# Reading a minibinder interface on an N-acetyltransferase domain

The target is an N-acetyltransferase domain-containing protein. Its binding site spans helices, strands and loops, mixing aromatic and aliphatic side chains with polar ones.

Target sequence: MQHQTRTVLKTERLRLRTMNEHDAPFLYHMLFQDEEVMKYYPSLKDEQQTKEWIAWNQKNDRVYHTSLWIIEDKETNEPFGQSGIVLQNIEGQTELEIGYMLKKAAWGNGYAAEAAKGCLTYGFEEMKVRRMVSLIRPDNEASVKVALKMGMKKEKTISKWDQIIDVYSINRNEENGSLTK

The starting design, a 64-residue minibinder: SKVTYDDVLQALDDPEQKKELVARARQFVAEYEDSDDDEDREQLAIYRLALRVHNGEIFDDLFR

Co-folded model of the target and the binder:
């Protein structure tokens, strides 16, 4: 076992764990070089940028306990993507964003929504936050569907990163942050 | 009493509460930065996040 990964949360089928340097081949080849996975992002990431991304998330997790984490199959340890909770500045306000991204081969199984719901529960129940957001390009229909499955609603449209971005949000219910179905 | 992420996010939006939060965060970090206690480590992460936002320290989001 390589150094120092920590399980952050589990779902029915998934484990979200901290990133390790040895995740670089997976992230690089299966996410950041895949043009379909990266369709809504400015550019693909090269190997150095992938290493910087891992280091950024390792620091954020260690120092602030917020980052993206690796999604993997709970039983096989097969990596599927990344998801987690990161800090965002939205029109001068500090918000917690749930992000999610899967390798193409993992699409169509409900894994993104499952991971994102796990992050939402973690944010409401462990972090005790009142609300969470996701920042989504309007034409990213798959990501919108995940936000809707989390129970989020479109709150507003902003300009960020030189793009038009929809802000989806959900507030903790009156029942102490539990999601009510 | 323990600070939560929600306490931090709310206080950062109110100048008077933010000032008091920052003072508490600085004091807590100075006193506990070397602690190995899990609860202290969690509180440090929350207070450090508050100071990060207050100081305007934004890490590059490589996925902008």
């Amino acid at each position: 076992m390589q150094h120092q990964t920590r399980t952050v949360l589990k779902t029915e089928r998934l484990r979200l764990r901290t990133m390790n340097e040895h995740d670089a081949p997976f992230l690089y080849h299966m996410l950041f070089q895949d043009e379909e996975v990266m369709k809504y992002y400015p550019s693909l990431k090269d190997e150095q940028q992938t290493k910087e991304w891992i280091a950024w998330n390792q620091k954020n997790d260690r120092v602030y306990h917020t980052s993206l984490w690796i999604i993997e199959d709970k039983e096989t340890n097969e990596p599927f993507g990344q998801s987690g909770i990161v800090l965002q500045n939205i029109e001068g306000q500090t918000e917690l964003e749930i992000g999610y991204m899967l390798k193409k081969a993992a699409w169509g199984n409900g894994y993104a929504a499952e991971a994102a719901k796990g992050c939402l529960t973690y944010g409401f129940e462990e972090m005790k936050v009142r609300r969470m957001v996701s920042l989504i390009r309007p034409d990213n229909e798959a990501s919108v569907k995940v936000a809707l499955k989390m129970g989020m609603k479109k709150e507003k449209t902003i300009s960020k990163w030189d793009q038009i971005i929809d802000v989806y949000s959900i507030n903790r219910n009156e029942e102490n942050g539990s999601l009510t179905k | 009493s323990k600070v939560t992420y929600d306490d931090v996010l709310q206080a950062l939006d109110d100048p008077e509460q933010k000032k008091e939060l920052v003072a508490r965060a600085r004091q807590f970090v100075a006193e506990y930065e070397d602690s190995d206690d899990d609860e202290d480590r969690e509180q440090l992460a929350i207070y450090r996040l508050a100071l990060r936002v207050h100081n305007g320290e934004i890490f590059d989001d490589l996925f902008r």

Every structure here is a computer model, and every effect on binding is predicted from those models, not measured. Target residues are always labelled as such; all others belong to the binder.

## Helix 1 and helix 3

Let's talk about Asp13 to Asn. It is predicted to help binding. In helix 1, Asp13 only grazes target Gln93, whereas Asn13 rests against it and forms a hydrogen bond. An amide can donate hydrogen bonds as well as accept them, which may explain the better fit. The mutation is carried forward.

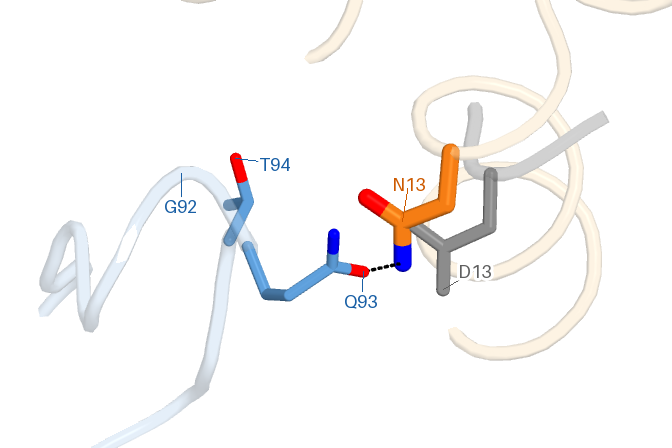
Asp13 to Asn beside target Gly92, Gln93 and Thr94, with the old side chain gray, the new one orange and target residues blue. Each close-up shows one of several predicted models, with close polar atoms joined by dashes; only those that persist from model to model count as bonds in the text.

With Asp6 to Asn and Arg52 to Ala together, predicted affinity increases. In helix 1, Asn6 still lies against target Arg130 but gives up the salt bridge. In helix 3, Ala52 keeps touching target Tyr64 while losing arginine's contact with target Trp56 and hydrogen bond to target Asn60. Asn13 gains a hydrogen bond to the backbone of target Thr94. These changes, mostly losses, do not readily explain the gain, and neither mutation can be credited alone. Both are kept.

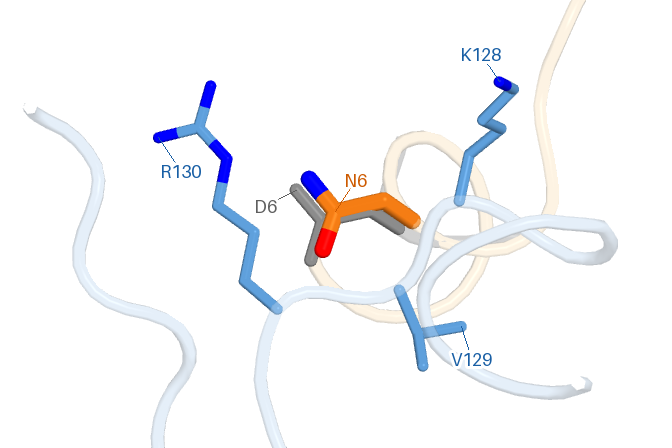
Asp6 to Asn beside target Lys128, Val129 and Arg130.

If I had to sum up the prediction for Tyr5 to Arg with Glu42 to Asp, it would be "far worse". Tyr5, in helix 1, hydrogen-bonds to the backbone of target Tyr64 and leans on target Met127, while Glu42, in helix 3, just brushes target His65. The variant cannot be placed reliably on the target. Losing the tyrosine is a plausible cause, though this step does not isolate it. Neither mutation is kept.

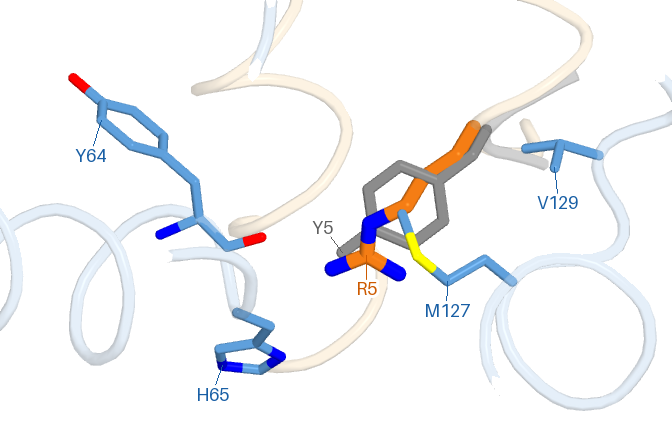
Tyr5 to Arg, overlaid on the earlier design's pose, near target Tyr64, His65, Met127 and Val129.

Leu9 to Ile is predicted to be highly beneficial for binding, relative to the best design so far. Both side chains reach from helix 1 to target Thr94 and Leu96. Nearby, Thr4 gains contact with target Lys128, and Asn13 settles against target Thr94 while losing its hydrogen bond to target Gln93. Isoleucine branches closer to the backbone, so its shape may suit this strand surface better. The mutation is kept.

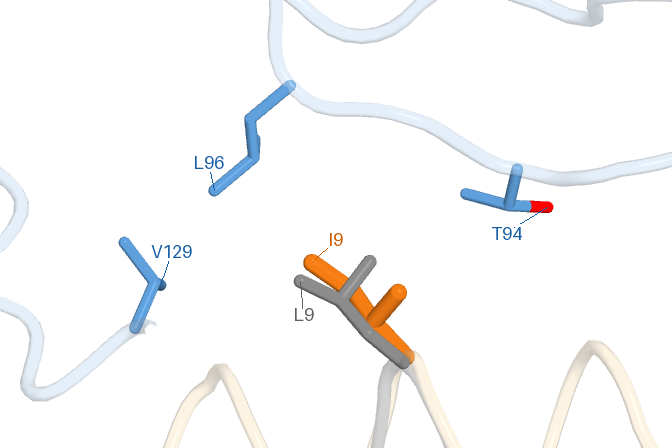
Leu9 to Ile beside target Thr94, Leu96 and Val129.

## Helix 3 around target Tyr64

Let's turn to Arg48 to Lys. It leaves predicted binding about the same. Both residues lie across target Val63 and Tyr64, suggesting that either long, flexible, positively charged side chain can serve. The best design so far retains Arg48.

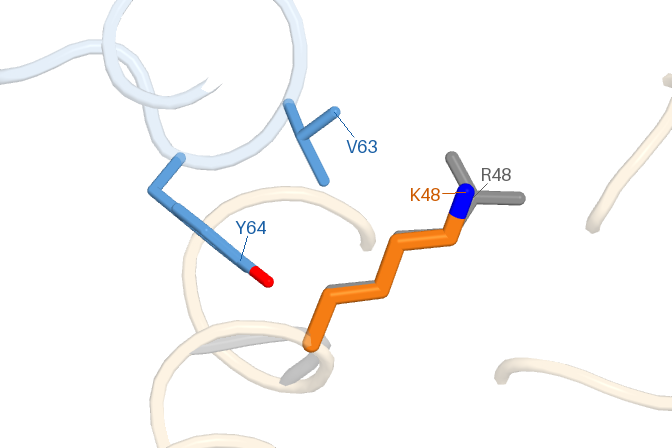
Arg48 to Lys beside target Val63 and Tyr64.

In the event of Arg48 to Ile, affinity is expected to fall sharply. Isoleucine touches target Tyr64 but misses target Val63. Elsewhere, Thr4, Ile9 and Ala45 lose contact with target Lys128, Leu96 and Tyr64, respectively. Since lysine is tolerated, the position probably needs reach, positive charge or both, and a short, branched hydrocarbon offers neither. Arg48 stays.

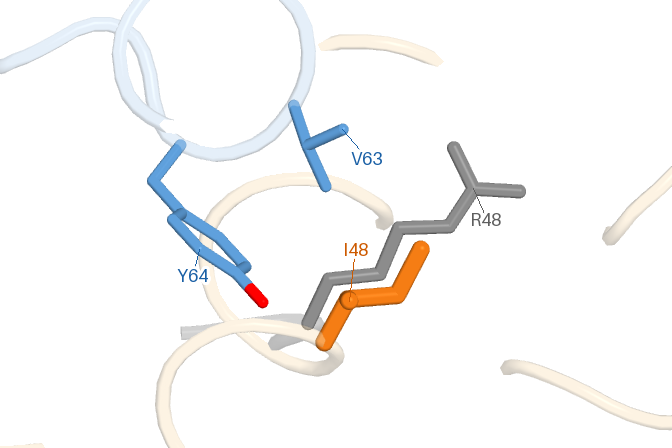
Arg48 to Ile beside target Val63 and Tyr64.

Summed up briefly, the prediction for Ala52 to Trp is "much worse". Tryptophan keeps the contact with target Tyr64 and adds target Trp56, but Val53, Phe59 and Asp60 come away from target Thr94, Leu87 and Val86, respectively. The bulky ring may prop the surfaces apart, so that a local gain costs packing elsewhere. Ala52 stays.

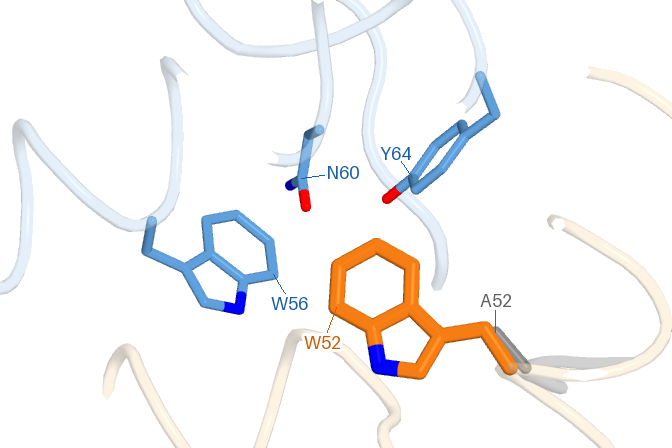
Ala52 to Trp beside target Trp56, Asn60 and Tyr64.

## The C-terminal loop and the helices

Asp61 to Leu is predicted to be detrimental to binding, compared with the best design so far. This loop position trades a hydrogen bond to target Trp161 for packing against target Trp56. Its neighbor Asp60 loses both its contact with target Val86 and its backbone-to-backbone hydrogen bond with target Leu87. The polar link may help hold the loop along the target's strand. Asp61 is retained.

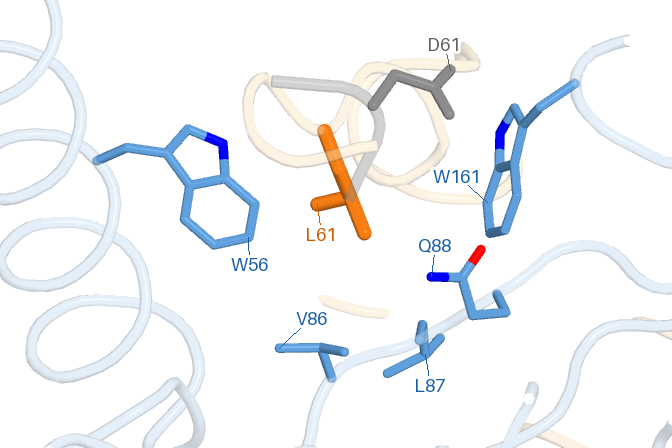
Asp61 to Leu among target Trp56, Val86, Leu87, Gln88 and Trp161.

Let's consider Tyr5 to Met with Phe59 to Glu. The pair is predicted to hurt binding badly. Met5 touches target Met127 and Val129 but lacks tyrosine's hydrogen bond to the target backbone. In the loop, Phe59 covers target Leu87, Gln88 and Asn89, whereas Glu59 merely skims target Trp56. Asp60 again lets go of the strand, although Leu12 and Asp61 pick up contacts with target Thr94 and Trp53, respectively. Removing either aromatic ring could be responsible, and both mutations are dropped.

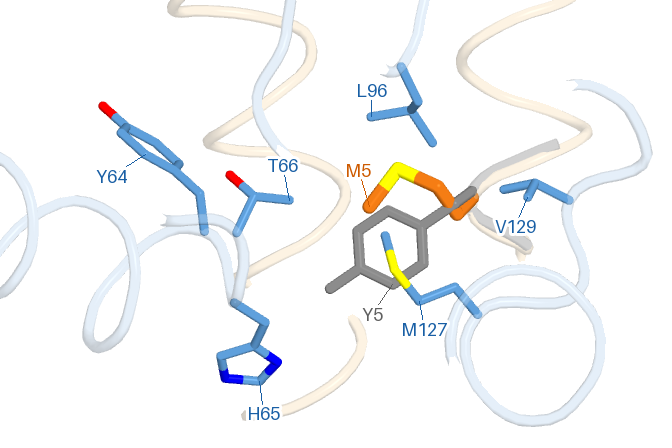
Tyr5 to Met near target Tyr64, Leu96, Met127 and Val129.

If Arg48 to Ile is combined with Asp60 to Glu, predicted affinity drops steeply. Unlike arginine, Ile48 finds no lasting partner here. Asp60 touches target Trp53, Trp56 and Val86 and pairs with the backbone of target Leu87; Glu60 has only a hydrogen bond from its backbone to target Trp56. Arg64 gains a salt bridge to target Glu97, but Thr4, Ala45 and Val53 lose contacts. Ile48 already fares very poorly alone, so glutamate's share is unknown. Neither is kept.

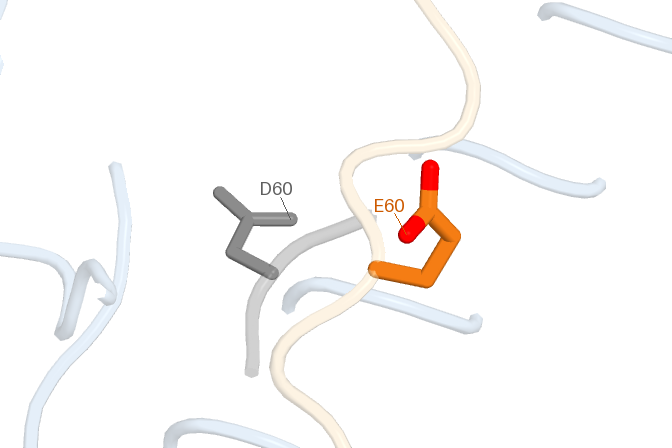
Asp60 to Glu, with the earlier binder overlaid on the new pose.

In a word, the prediction for Leu49 to Met is "worse". This helix 3 position still meets target Tyr64 and Leu87, but the binder shifts. Thr4, Ile58 and Phe59 lose contact with target Lys128, Tyr64 and Leu87, respectively, while Arg64 gains a salt bridge to target Glu97 and a hydrogen bond to the backbone of target Leu135. Branched leucine may seat the helix more precisely than flexible methionine. Leu49 stays.

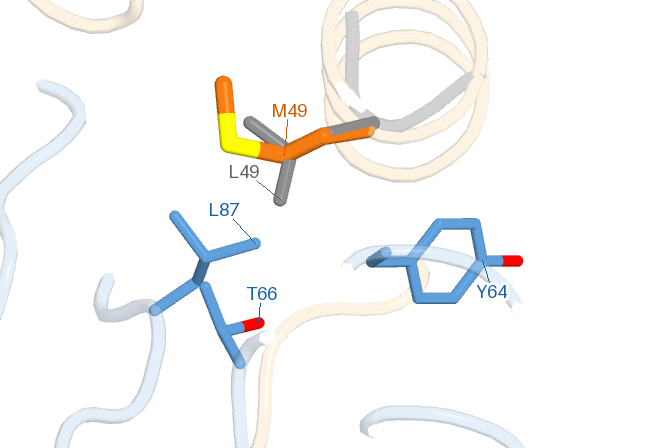
Leu49 to Met beside target Tyr64, Thr66 and Leu87.

## Helix 1 beside target Thr94

Leu12 to Ile is expected to be neutral for binding, relative to the best design so far. Either side chain only grazes target Thr94, so shape probably matters little here. Phe59 gains contact with that same threonine without evident benefit. Leu12 is retained.

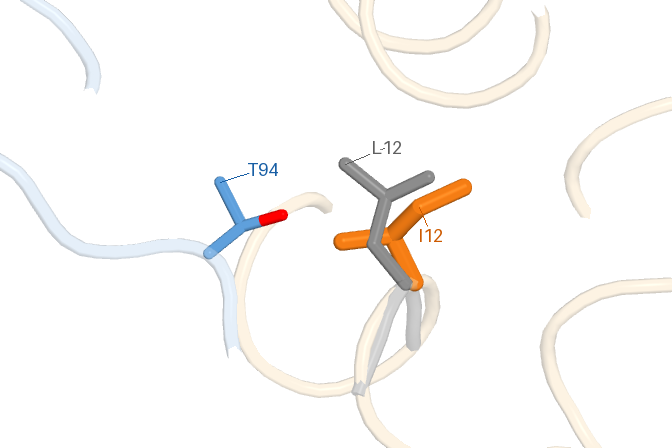
Leu12 to Ile beside target Thr94.

Let's talk about Asn13 to Leu. It is predicted to hurt binding severely. Asn13 rests on target Gln93 and Thr94 and hydrogen-bonds to the latter's backbone, which leucine's side chain cannot do. The variant yields no trustworthy bound arrangement to inspect. Still, asparagine outranks both aspartate and leucine, suggesting that a hydrogen-bond donor matters here. Asn13 stays.

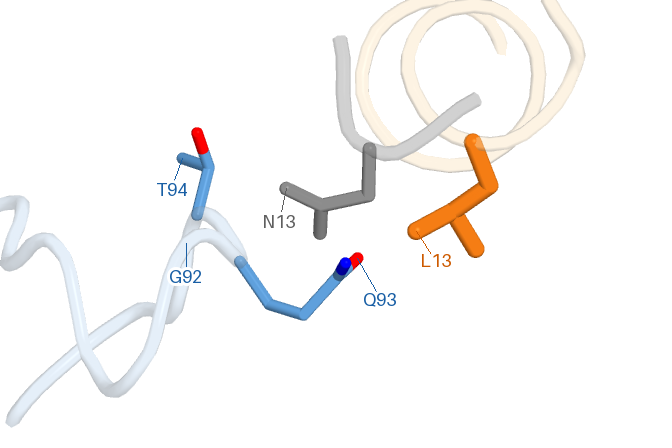
Asn13 to Leu near target Gly92, Gln93 and Thr94.

## The edges of the interface

In the event of Arg41 to Gln, predicted affinity stays about the same. Both side chains on helix 3 scarcely reach target His65, so the charge probably contributes little. Arg41 is retained.

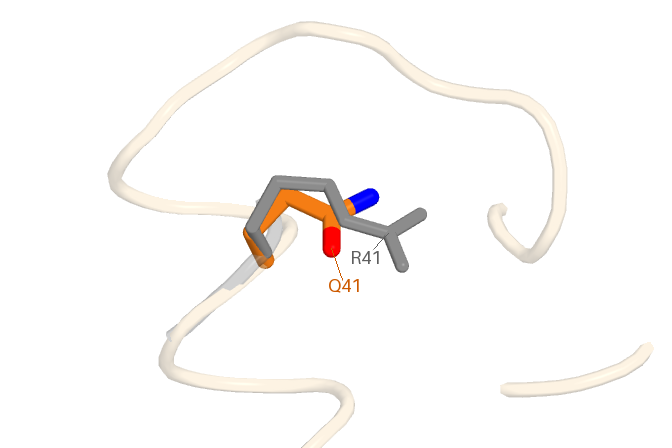
Arg41 to Gln, with no target residue near enough to be drawn.

If I had to give the prediction for Phe63 to Asp one word, it would be "neutral". This loop position exchanges packing against target Tyr41 for a hydrogen bond to target Gln88, and brings a negative charge near target Glu97. Asp60 loses its contacts with target Val86 and Leu87 but also escapes its own closeness to that glutamate. Gains and losses may cancel. Phe63 stays.

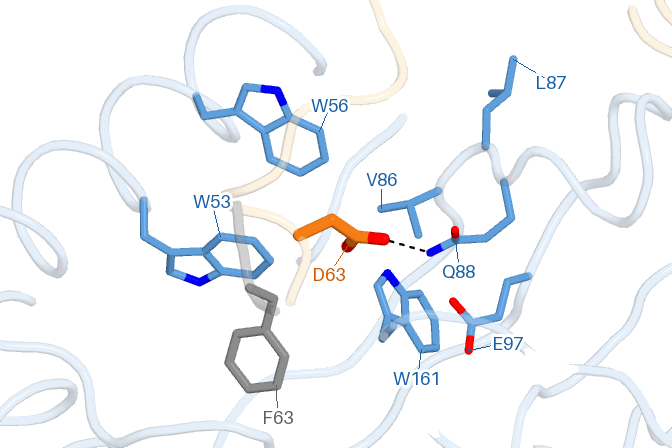
Phe63 to Asp near target Trp53, Val86, Leu87, Gln88 and Glu97.

## The whole interface

The best design overall carries Asp6 to Asn, Leu9 to Ile, Asp13 to Asn and Arg52 to Ala. Its predicted binding is far better than the starting design's, and its interface is modelled with confidence.

Final sequence: SKVTYNDVIQALNDPEQKKELVARARQFVAEYEDSDDDEDREQLAIYRLALAVHNGEIFDDLFR

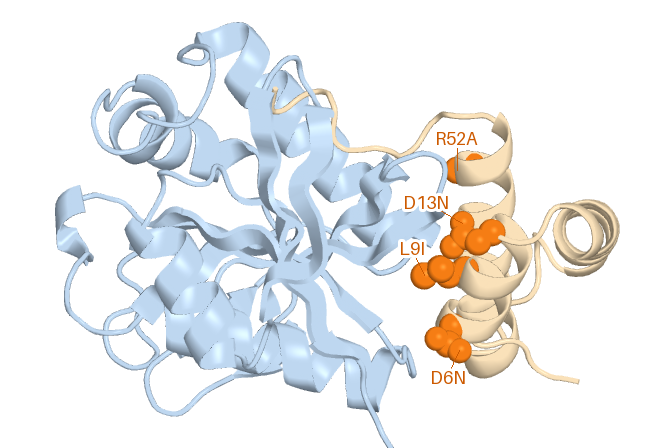
The final complex, with the target pale blue, the binder pale orange and side chains that differ from the start as orange spheres.

On helix 1, the predictions favor isoleucine at position 9 against target Thr94 and Leu96, and a small amide at 13 that can bond to the target backbone. They also support Tyr5 and Asn6, though only through paired mutations. On helix 3, around target Tyr64, they favor a long, positive side chain at 48, leucine at 49 and a small residue at 52.

In the loop, they favor Asp61 bonded to target Trp161, with Asp60 and an aromatic residue at 59 probably holding the strand around target Leu87. Positions 12, 41 and 63 tolerate the substitutions tried. The predictions argue against leucine at the hydrogen-bonding positions 13 and 61, a short branched side chain at 48, methionine at 49 and a bulky ring at 52.